# Minibinder mutants against a DUF2004 domain-containing protein

Target, a DUF2004 domain-containing protein from Bacilli: MAQQLINTKLLGELTYDIEKGLSIDTTVVLDNKEIAIDFGVFENITLPEDYQNIARLTDQLPVLYQKAKTELLQQFTEGNATIDYYFEFHLEELTEDVLAKFALENLENITKNDLIKGLVLSQVWFAQNNKNELDLTFDFNIIPEYSDELLVVRFDNKGEITDIVHES

Starting minibinder, 84 residues: MEIEFAGVRVSLDPVRRDRPAYVDLVLEGYDFPERGFKHPFLFVRDLKAEIRRNGFRVYRVEARILGKEGDRIDMALRYLVQRQ

Structure prediction before any mutation:
């Protein structure tokens, strides 16, 4: 039996199957709002320190969520081409859907801060990278009902942001 | 197998039927408007469709813009694909 118990304060006790991983639908309070997410831990994580880090980072999700949104806004403001193209795509190709989300008649007054605040976190998952180091991934979407395009923030096992990518 | 899409060559030779594999692609100084793509994500979407049309399943695509100088863009792509 390849099951491990991962005790978290935020999500309680998680039963992790090394061969199958873990995937649960859950609700967490982030930024004083209840947010429904898919929470995952990929298979083949075997190191006891990784289980400890999964528990620790899970309990830090509210802090990491704020860190992700703060970093996204900072890089959007200072210039990050991946973030720029993510929003440019949605504003130009899915204009009416974005307007409906924000209840706006036109895009004239939508701010970068409005766009970052509007990002919906839908998936949170742990995996090992190609160096066998644990990482944590947040999948954001500005209009998940209409777009399959994700803006992704990746953290190392210390909770530091290492990557911002588009996922299609 | 090697496909050519919008001036970019993509090698699918190591991709097998029994397991997925990553295919990495780096575009250096690529001019998307010159090739008819008003947005880099449209290139990514259309290349994904081209790979599928050639008999592969595409599970995941990640893209990162590495740099931009005028209309010329450096972009890294990673496709997770499997031969059908």
């Amino acid at each position: 039996m390849a099951q491990q118990l991962i005790n978290t304060k935020l999500l309680g006790e998680l039963t992790y199957d090394i061969e199958k991983g873990l995937s649960i639908d859950t609700t967490v309070v982030l930024d004083n709002k209840e947010i429904a997410i898919d929470f995952g831990v990929f298979e083949n994580i075997t190191l006891p320190e990784d289980y400890q880090n999964i528990a620790r980072l899970t309990d830090q999700l509210p802090v990491l969520y704020q860190k992700a949104k703060t970093e996204l806004l900072q890089q959007f403001t200072e210039g990050n081409a991946t973030i720029d193209y993510y929003f440019e795509f949605h504003l130009e190709e899915l204009t009416e859907d974005v307007l409906a989300k924000f209840a706006l008649e036109n895009l004239e007054n939508i701010t970068k801060n409005d766009l970052i605040k509007g990002l919906v976190l839908s998936q949170v998952w742990f995996a090992q990278n190609n160096k066998n180091e644990l990482d944590l991934t947040f999948d954001f979407n500005i209009i998940p009902e209409y777009s399959d395009e994700l803006l992704v923030v990746r953290f190392d096992n210390k909770g530091e942001i290492t990557d911002i990518v588009h996922e299609s | 197998m090697e496909i050519e899409f919008a001036g970019v060559r993509v090698s699918l030779d190591p991709v097998r039927r029994d397991r997925p594999a990553y295919v990495d692609l780096v575009l250096e100084g690529y001019d998307f408007p010159e090739r008819g793509f008003k947005h880099p994500f449209l290139f990514v979407r259309d290349l994904k469709a081209e790979i599928r049309r050639n008999g592969f399943r595409v599970y995941r695509v990640e893209a990162r813009i590495l740099g931009k100088e005028g209309d010329r863009i450096d972009m890294a792509l990673r496709y997770l694909v499997q031969r059908q």

The site joined the target's C-terminal strand, around D163 to S168, with a helical surface bearing T82, Y85, Y86 and F89. The binder's fourth strand paired with that target strand, while its first helix and the preceding loop lay against the helical surface.

Every structure and binding outcome described here was computed, and none was measured. Each mutant was made from the best design so far and compared with it.

## Mutant 1

The mutation was E to Q at position 62, in the binder's fourth strand, where E62 formed a salt bridge with target R154. Predicted binding was essentially unchanged, and the starting design stayed. Q62 rested against target V165 and E167 and hydrogen-bonded to E167, which may have offset the lost charge pair.

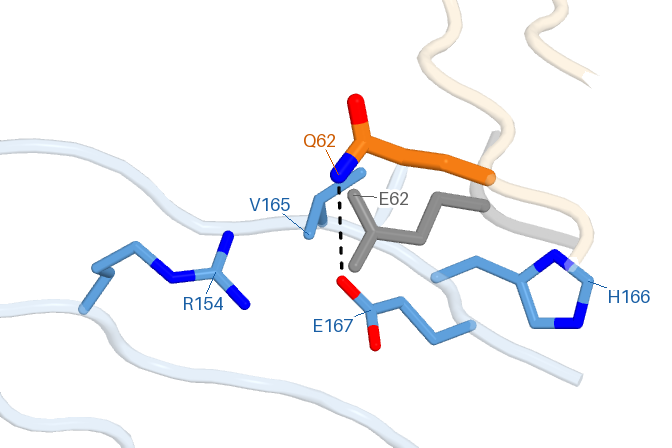
E to Q at position 62, with the old side chain gray, the new one orange, and target R154, V165, H166 and E167 blue. The close-ups each come from a single predicted structure, whose polar contacts are dashed; the text goes by what most predictions agree on, which may be fewer bonds.

## Mutant 2

K to R at position 38 came with R to L at position 45. Loop residue K38 formed a salt bridge with target E93, while R45, in the first helix, had no consistent partner. The pair gave a predicted gain and was carried forward. R38 bridged to target E92 as well as E93, and binder L45 and L42 met target F89. Either broader charge pairing or added hydrophobic contact could have been responsible.

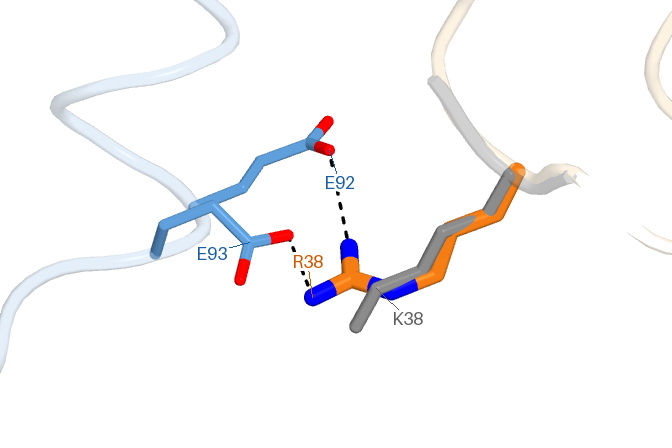
K to R at position 38, beside target E92 and E93.

## Mutant 3

I to L at position 65 altered a fourth-strand residue that lay against target A81, T82 and Y85. The modelled interaction got weaker, so I65 stayed. Leucine preserved the backbone hydrogen bond to T82 but no longer packed against that residue, suggesting that side-chain shape mattered even at equal size.

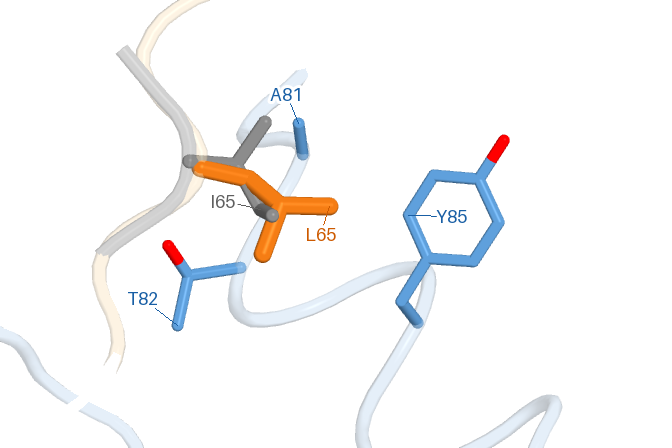
I to L at position 65, with target A81, T82 and Y85.

## Mutant 4

V to Y at position 61 changed a strand residue whose backbone paired with that of target S168. The predicted loss was large, and the mutation was dropped. No reliable binding arrangement emerged; an aromatic ring may have been too bulky to let the backbones meet.

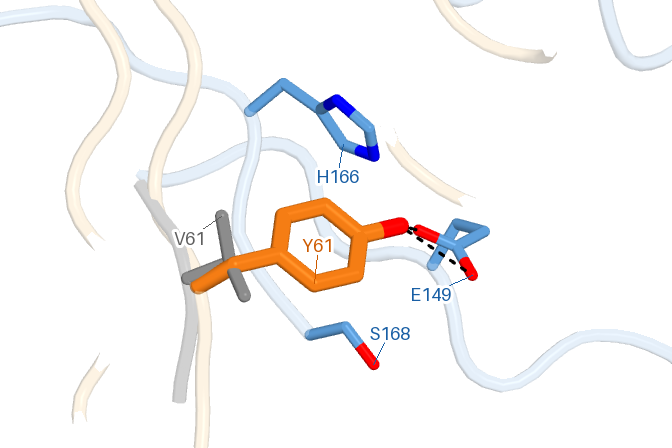
V to Y at position 61, near target E149, H166 and S168.

## Mutant 5

I to K at position 65 replaced the side chain touching target A81, T82 and Y85. This mutant came out far behind in the prediction and was set aside. The binder could not be placed with confidence, plausibly because burying a charge against this largely nonpolar patch was costly.

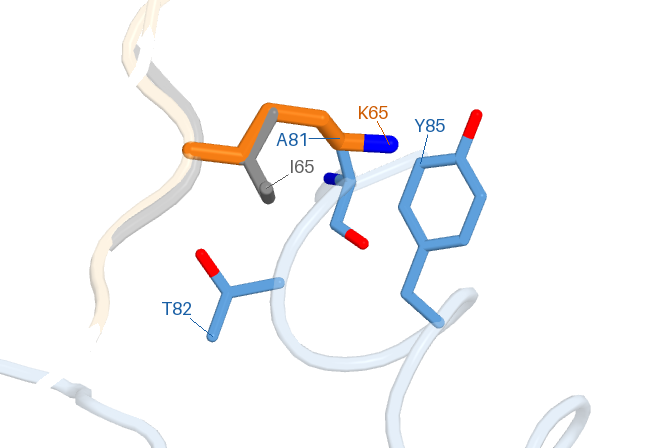
I to K at position 65, laid onto the earlier design's pose, with target A81, T82 and Y85.

## Mutant 6

H to D at position 39 accompanied V to T at position 61. Loop residue H39 contacted target Y85, E88 and F89, with hydrogen bonds to the target backbone, and V61 paired with target S168. The prediction was about level, leaving the best design so far in place.

The binder shifted, with D39 only grazing Y85, and contacts with target Y86, F89 and E93 were lost. Gains elsewhere may have compensated, including a hydrogen bond from the T61 backbone to target E167 and a salt bridge from binder R60 to target D139.

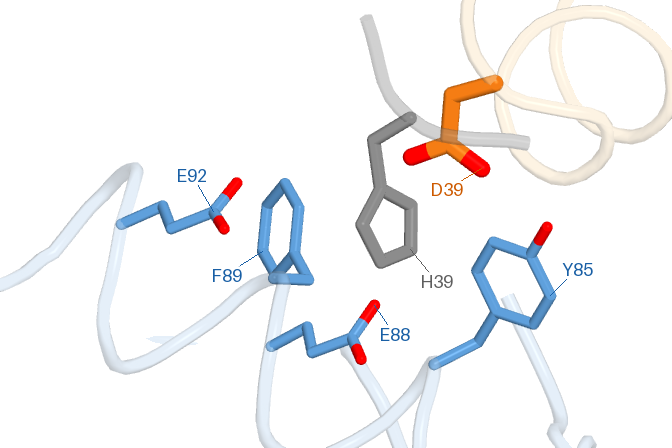
H to D at position 39, with target Y85, E88, F89 and E92.

## Mutant 7

R to L at position 38 replaced the loop residue bridging to target E92 and E93. The mutant was predicted to bind more weakly, and R38 was retained. Leucine found no lasting contact, consistent with this acidic patch preferring a positive partner.

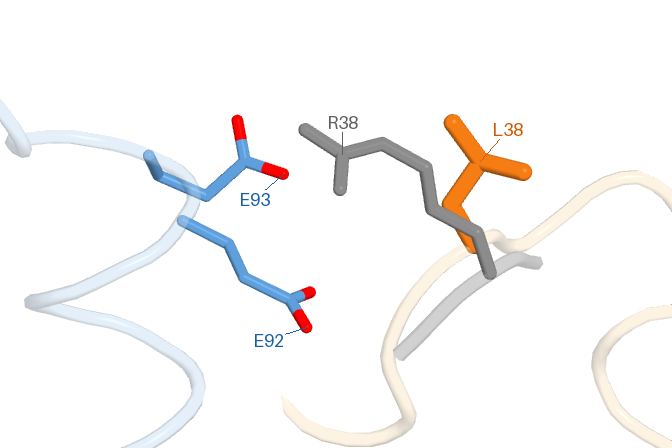
R to L at position 38, beside target E92 and E93.

## Mutant 8

The mutation was I to W at position 65, where isoleucine sat against target A81, T82 and Y85. The modelled interface deteriorated, so isoleucine stayed. Tryptophan touched the same residues and kept the backbone hydrogen bond to T82, so the contacts did not explain the loss.

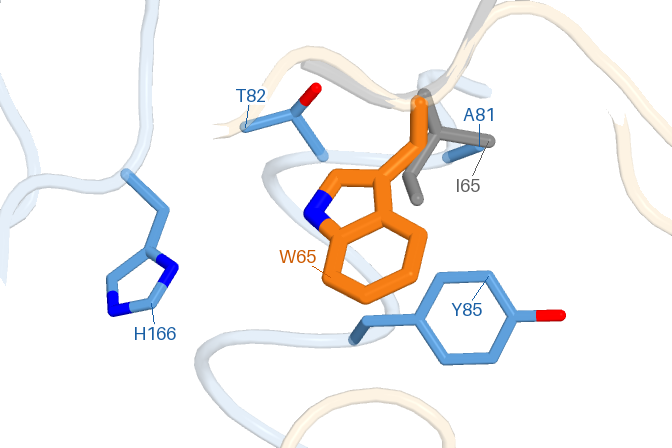
I to W at position 65, with target A81, T82, Y85 and H166.

## Mutant 9

P to M at position 40 and F to V at position 41 both lay in the first helix. P40 touched target Y85, and F41 nestled among target Y85, Y86, F89 and H166. The result was a predicted loss, and neither was kept.

In a shifted pose, M40 had no stable contact, V41 merely brushed target E149 and S168, and binder H39 left target Y85 and E88. Removing the ring from an aromatic cluster was a plausible cause, though the proline replacement could also have contributed.

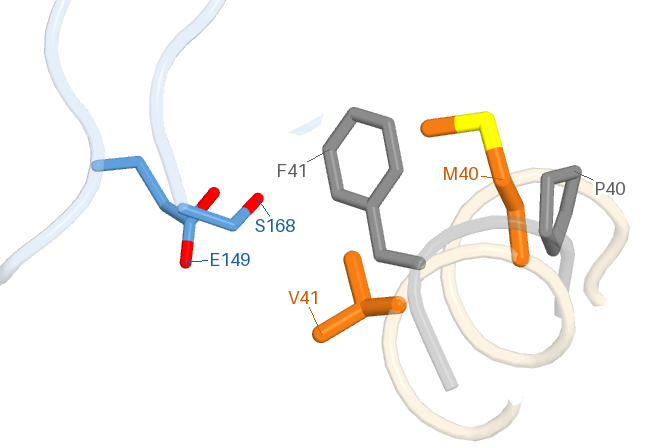
P to M at position 40 and F to V at position 41, with the old binder laid onto the new pose near target E149 and S168.

## Mutant 10

R to K at position 64 changed a strand residue that formed a salt bridge with target D163 and leaned on target V165. It came out ahead in the prediction and became the best design so far. Lysine made the same contacts, while binder K48 lost its hydrogen bond to target S168, leaving no evident reason for the gain.

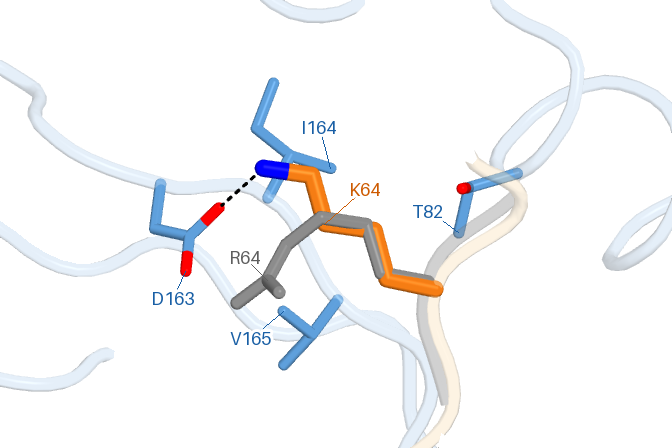
R to K at position 64, with target T82, D163, I164 and V165.

## Mutant 11

F to Y at position 41 altered the helix residue surrounded by target Y85, Y86, F89 and H166. The modelled interface improved, and Y41 was carried forward. Tyrosine kept those contacts and hydrogen-bonded to the backbone of target T82, while binder K48 regained its bond to target S168. The hydroxyl probably added a polar anchor without disturbing the ring's fit.

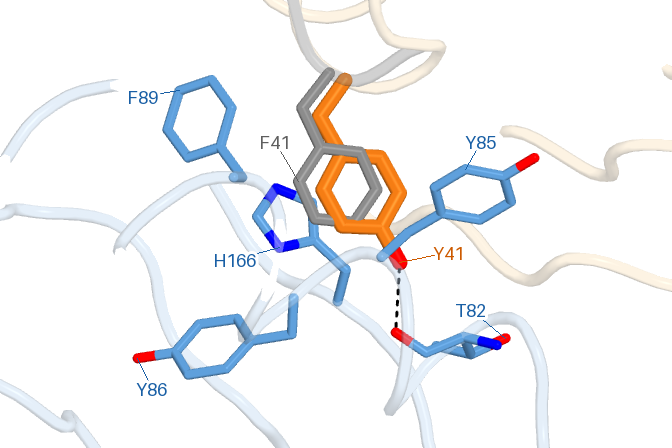
F to Y at position 41, among target T82, Y85, Y86, F89 and H166.

## Mutant 12

The mutation was R to V at position 60, in the fourth strand. R60 lay against target W125 and formed a salt bridge with target E167, close to the like charge of target R154. A large predicted loss followed, and R60 stayed. Valine contacted only target S168, through packing and backbone pairing. Arginine's reach and charge apparently outweighed any repulsion from R154.

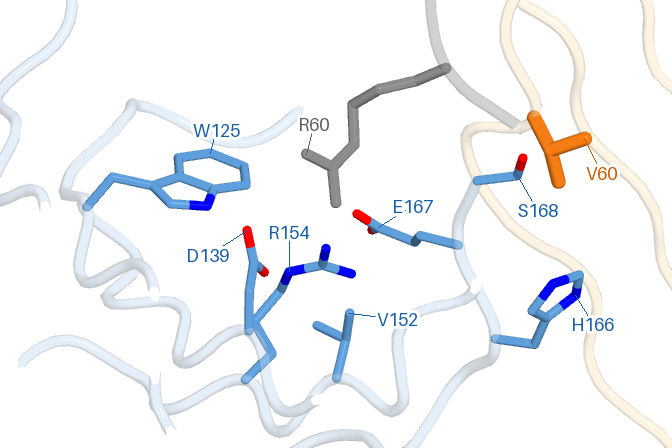
R to V at position 60, with target W125, D139, R154, E167 and S168 among the residues drawn.

## Mutant 13

I to L at position 65 was tried again, now alongside binder Y41 and K64, with isoleucine still touching target A81, T82 and Y85. The modelled interaction got much weaker, and the mutation was discarded. There was no dependable pose to interpret, but the direction matched mutant 3 and again suggested a preference for isoleucine's shape.

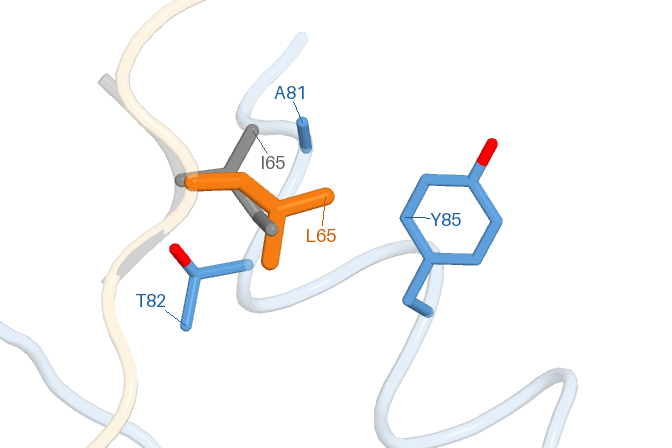
I to L at position 65, beside target A81, T82 and Y85.

## Mutant 14

E to W at position 62 replaced the strand residue bridging to target R154 and resting on target V165. The mutant was predicted to bind far more weakly and was not kept. W62 touched only target E167; binder R60 lost its packing against target W125, as did binder A63 against target H166. Since glutamine had been tolerated, bulk seemed a likelier cause than lost charge.

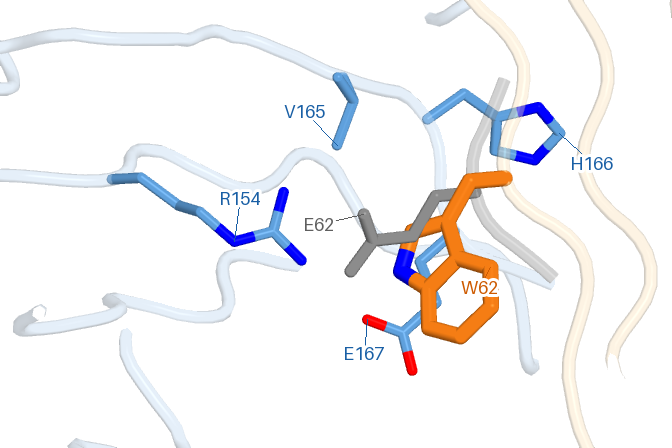
E to W at position 62, with target R154, V165, H166 and E167.

## Mutant 15

E to H at position 62 was combined with I to Y at position 65. E62 had engaged target R154 and V165, and I65 target A81, T82 and Y85. The modelled interface deteriorated sharply, and both mutations were dropped.

H62 hydrogen-bonded to target E167 and Y65 kept isoleucine's partners, but the binder moved and its Y41 lost contact with target T82, Y85 and Y86. The larger Y65 may have displaced Y41, although the mutations were not tested separately.

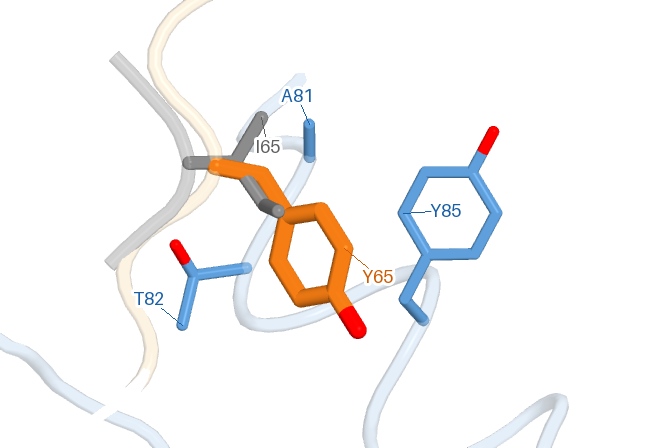
I to Y at position 65, with target A81, T82 and Y85.

## Mutant 16

V to A at position 61 changed the strand residue paired with the backbone of target S168. This mutant was predicted to bind more tightly and became the best design so far. A61 kept the pairing and added a backbone hydrogen bond to target E167, which binder E62 now also touched. Binder V44 reached S168 and binder K48 switched to its backbone, while binder Y41 and L45 left target F89. The smaller side chain probably let the strands settle closer.

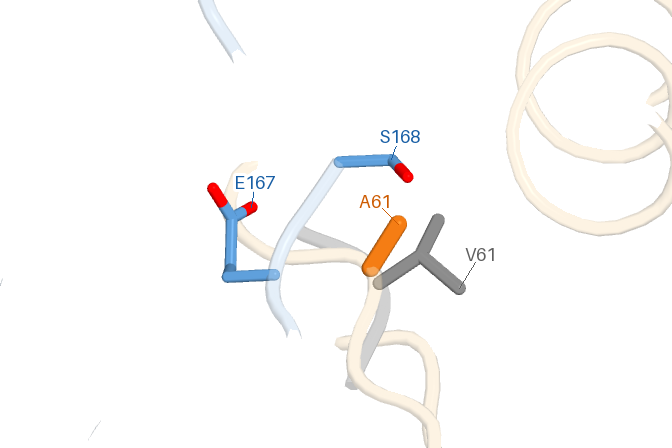
V to A at position 61, beside target E167 and S168.

## Mutant 17

A to W at position 61 replaced the residue whose backbone bonded to target E167 and S168. It came out far behind in the prediction, so A61 stayed. The complex had no trustworthy arrangement, echoing tyrosine at this position and suggesting too little room for a ring.

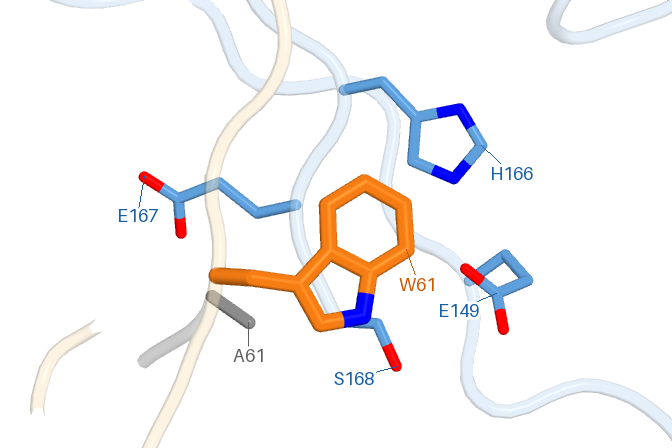
A to W at position 61, near target E149, H166, E167 and S168.

## Mutant 18

H to I at position 39 came with I to N at position 65. H39 touched target Y85 and F89 and hydrogen-bonded to the Y85 backbone, while I65 covered target A81, T82 and Y85. The predicted loss was large, and neither was adopted.

I39 touched only F89, and N65 retained just A81 and the backbone bond to T82. Binder Y41 and L42 also lost contacts on the helical surface. Both mutated positions had let go of Y85, so either could have contributed.

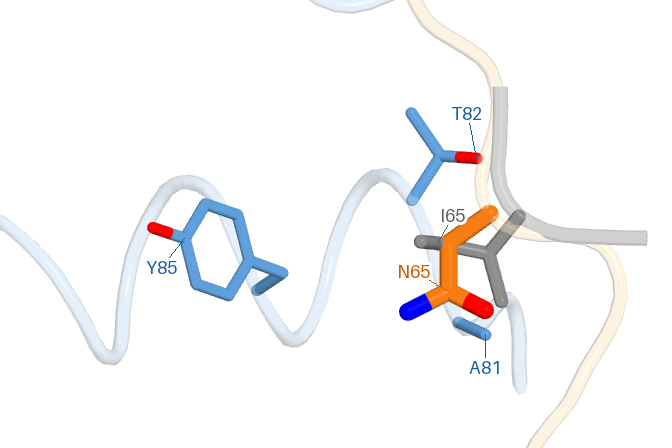
I to N at position 65, with target A81, T82 and Y85.

## The resulting design

Mutant 16 was the best design overall: MEIEFAGVRVSLDPVRRDRPAYVDLVLEGYDFPERGFRHPYLFVLDLKAEIRRNGFRVYRAEAKILGKEGDRIDMALRYLVQRQ

It carried K to R at position 38, F to Y at position 41, R to L at position 45, V to A at position 61 and R to K at position 64. It came out far ahead of the starting design in the prediction, with a confidently modelled interface.

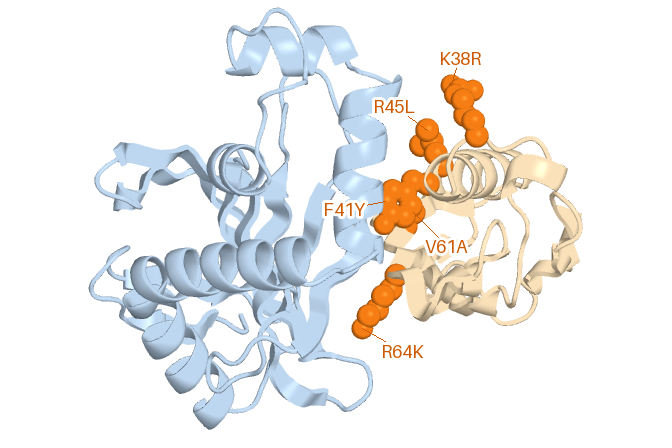
The whole final complex, with the target pale blue, the binder pale orange and side chains that differ from the start as orange spheres.

## What the target wants from a binder

Along the target's C-terminal strand, the predictions favored backbone pairing through binder positions 61 and 63, with a small alanine at 61. Charged side chains flanked that pairing: R60 reached target W125, D139 and E167, E62 met target R154, and K64 met target D163. Glutamine also served at 62 in the starting design.

On the helical surface, the predictions favored isoleucine at 65 over every replacement tried, and tyrosine at 41 for aromatic packing with a hydrogen bond. Arginine at 38 suited the acidic patch around target E93. H39, P40 and L45 also touched the target, but their individual contributions were never isolated.

The predictions argued against bulky rings at 61, 62 or 65, a charge or even leucine at 65, and aliphatic replacements for the arginines at 38 and 60.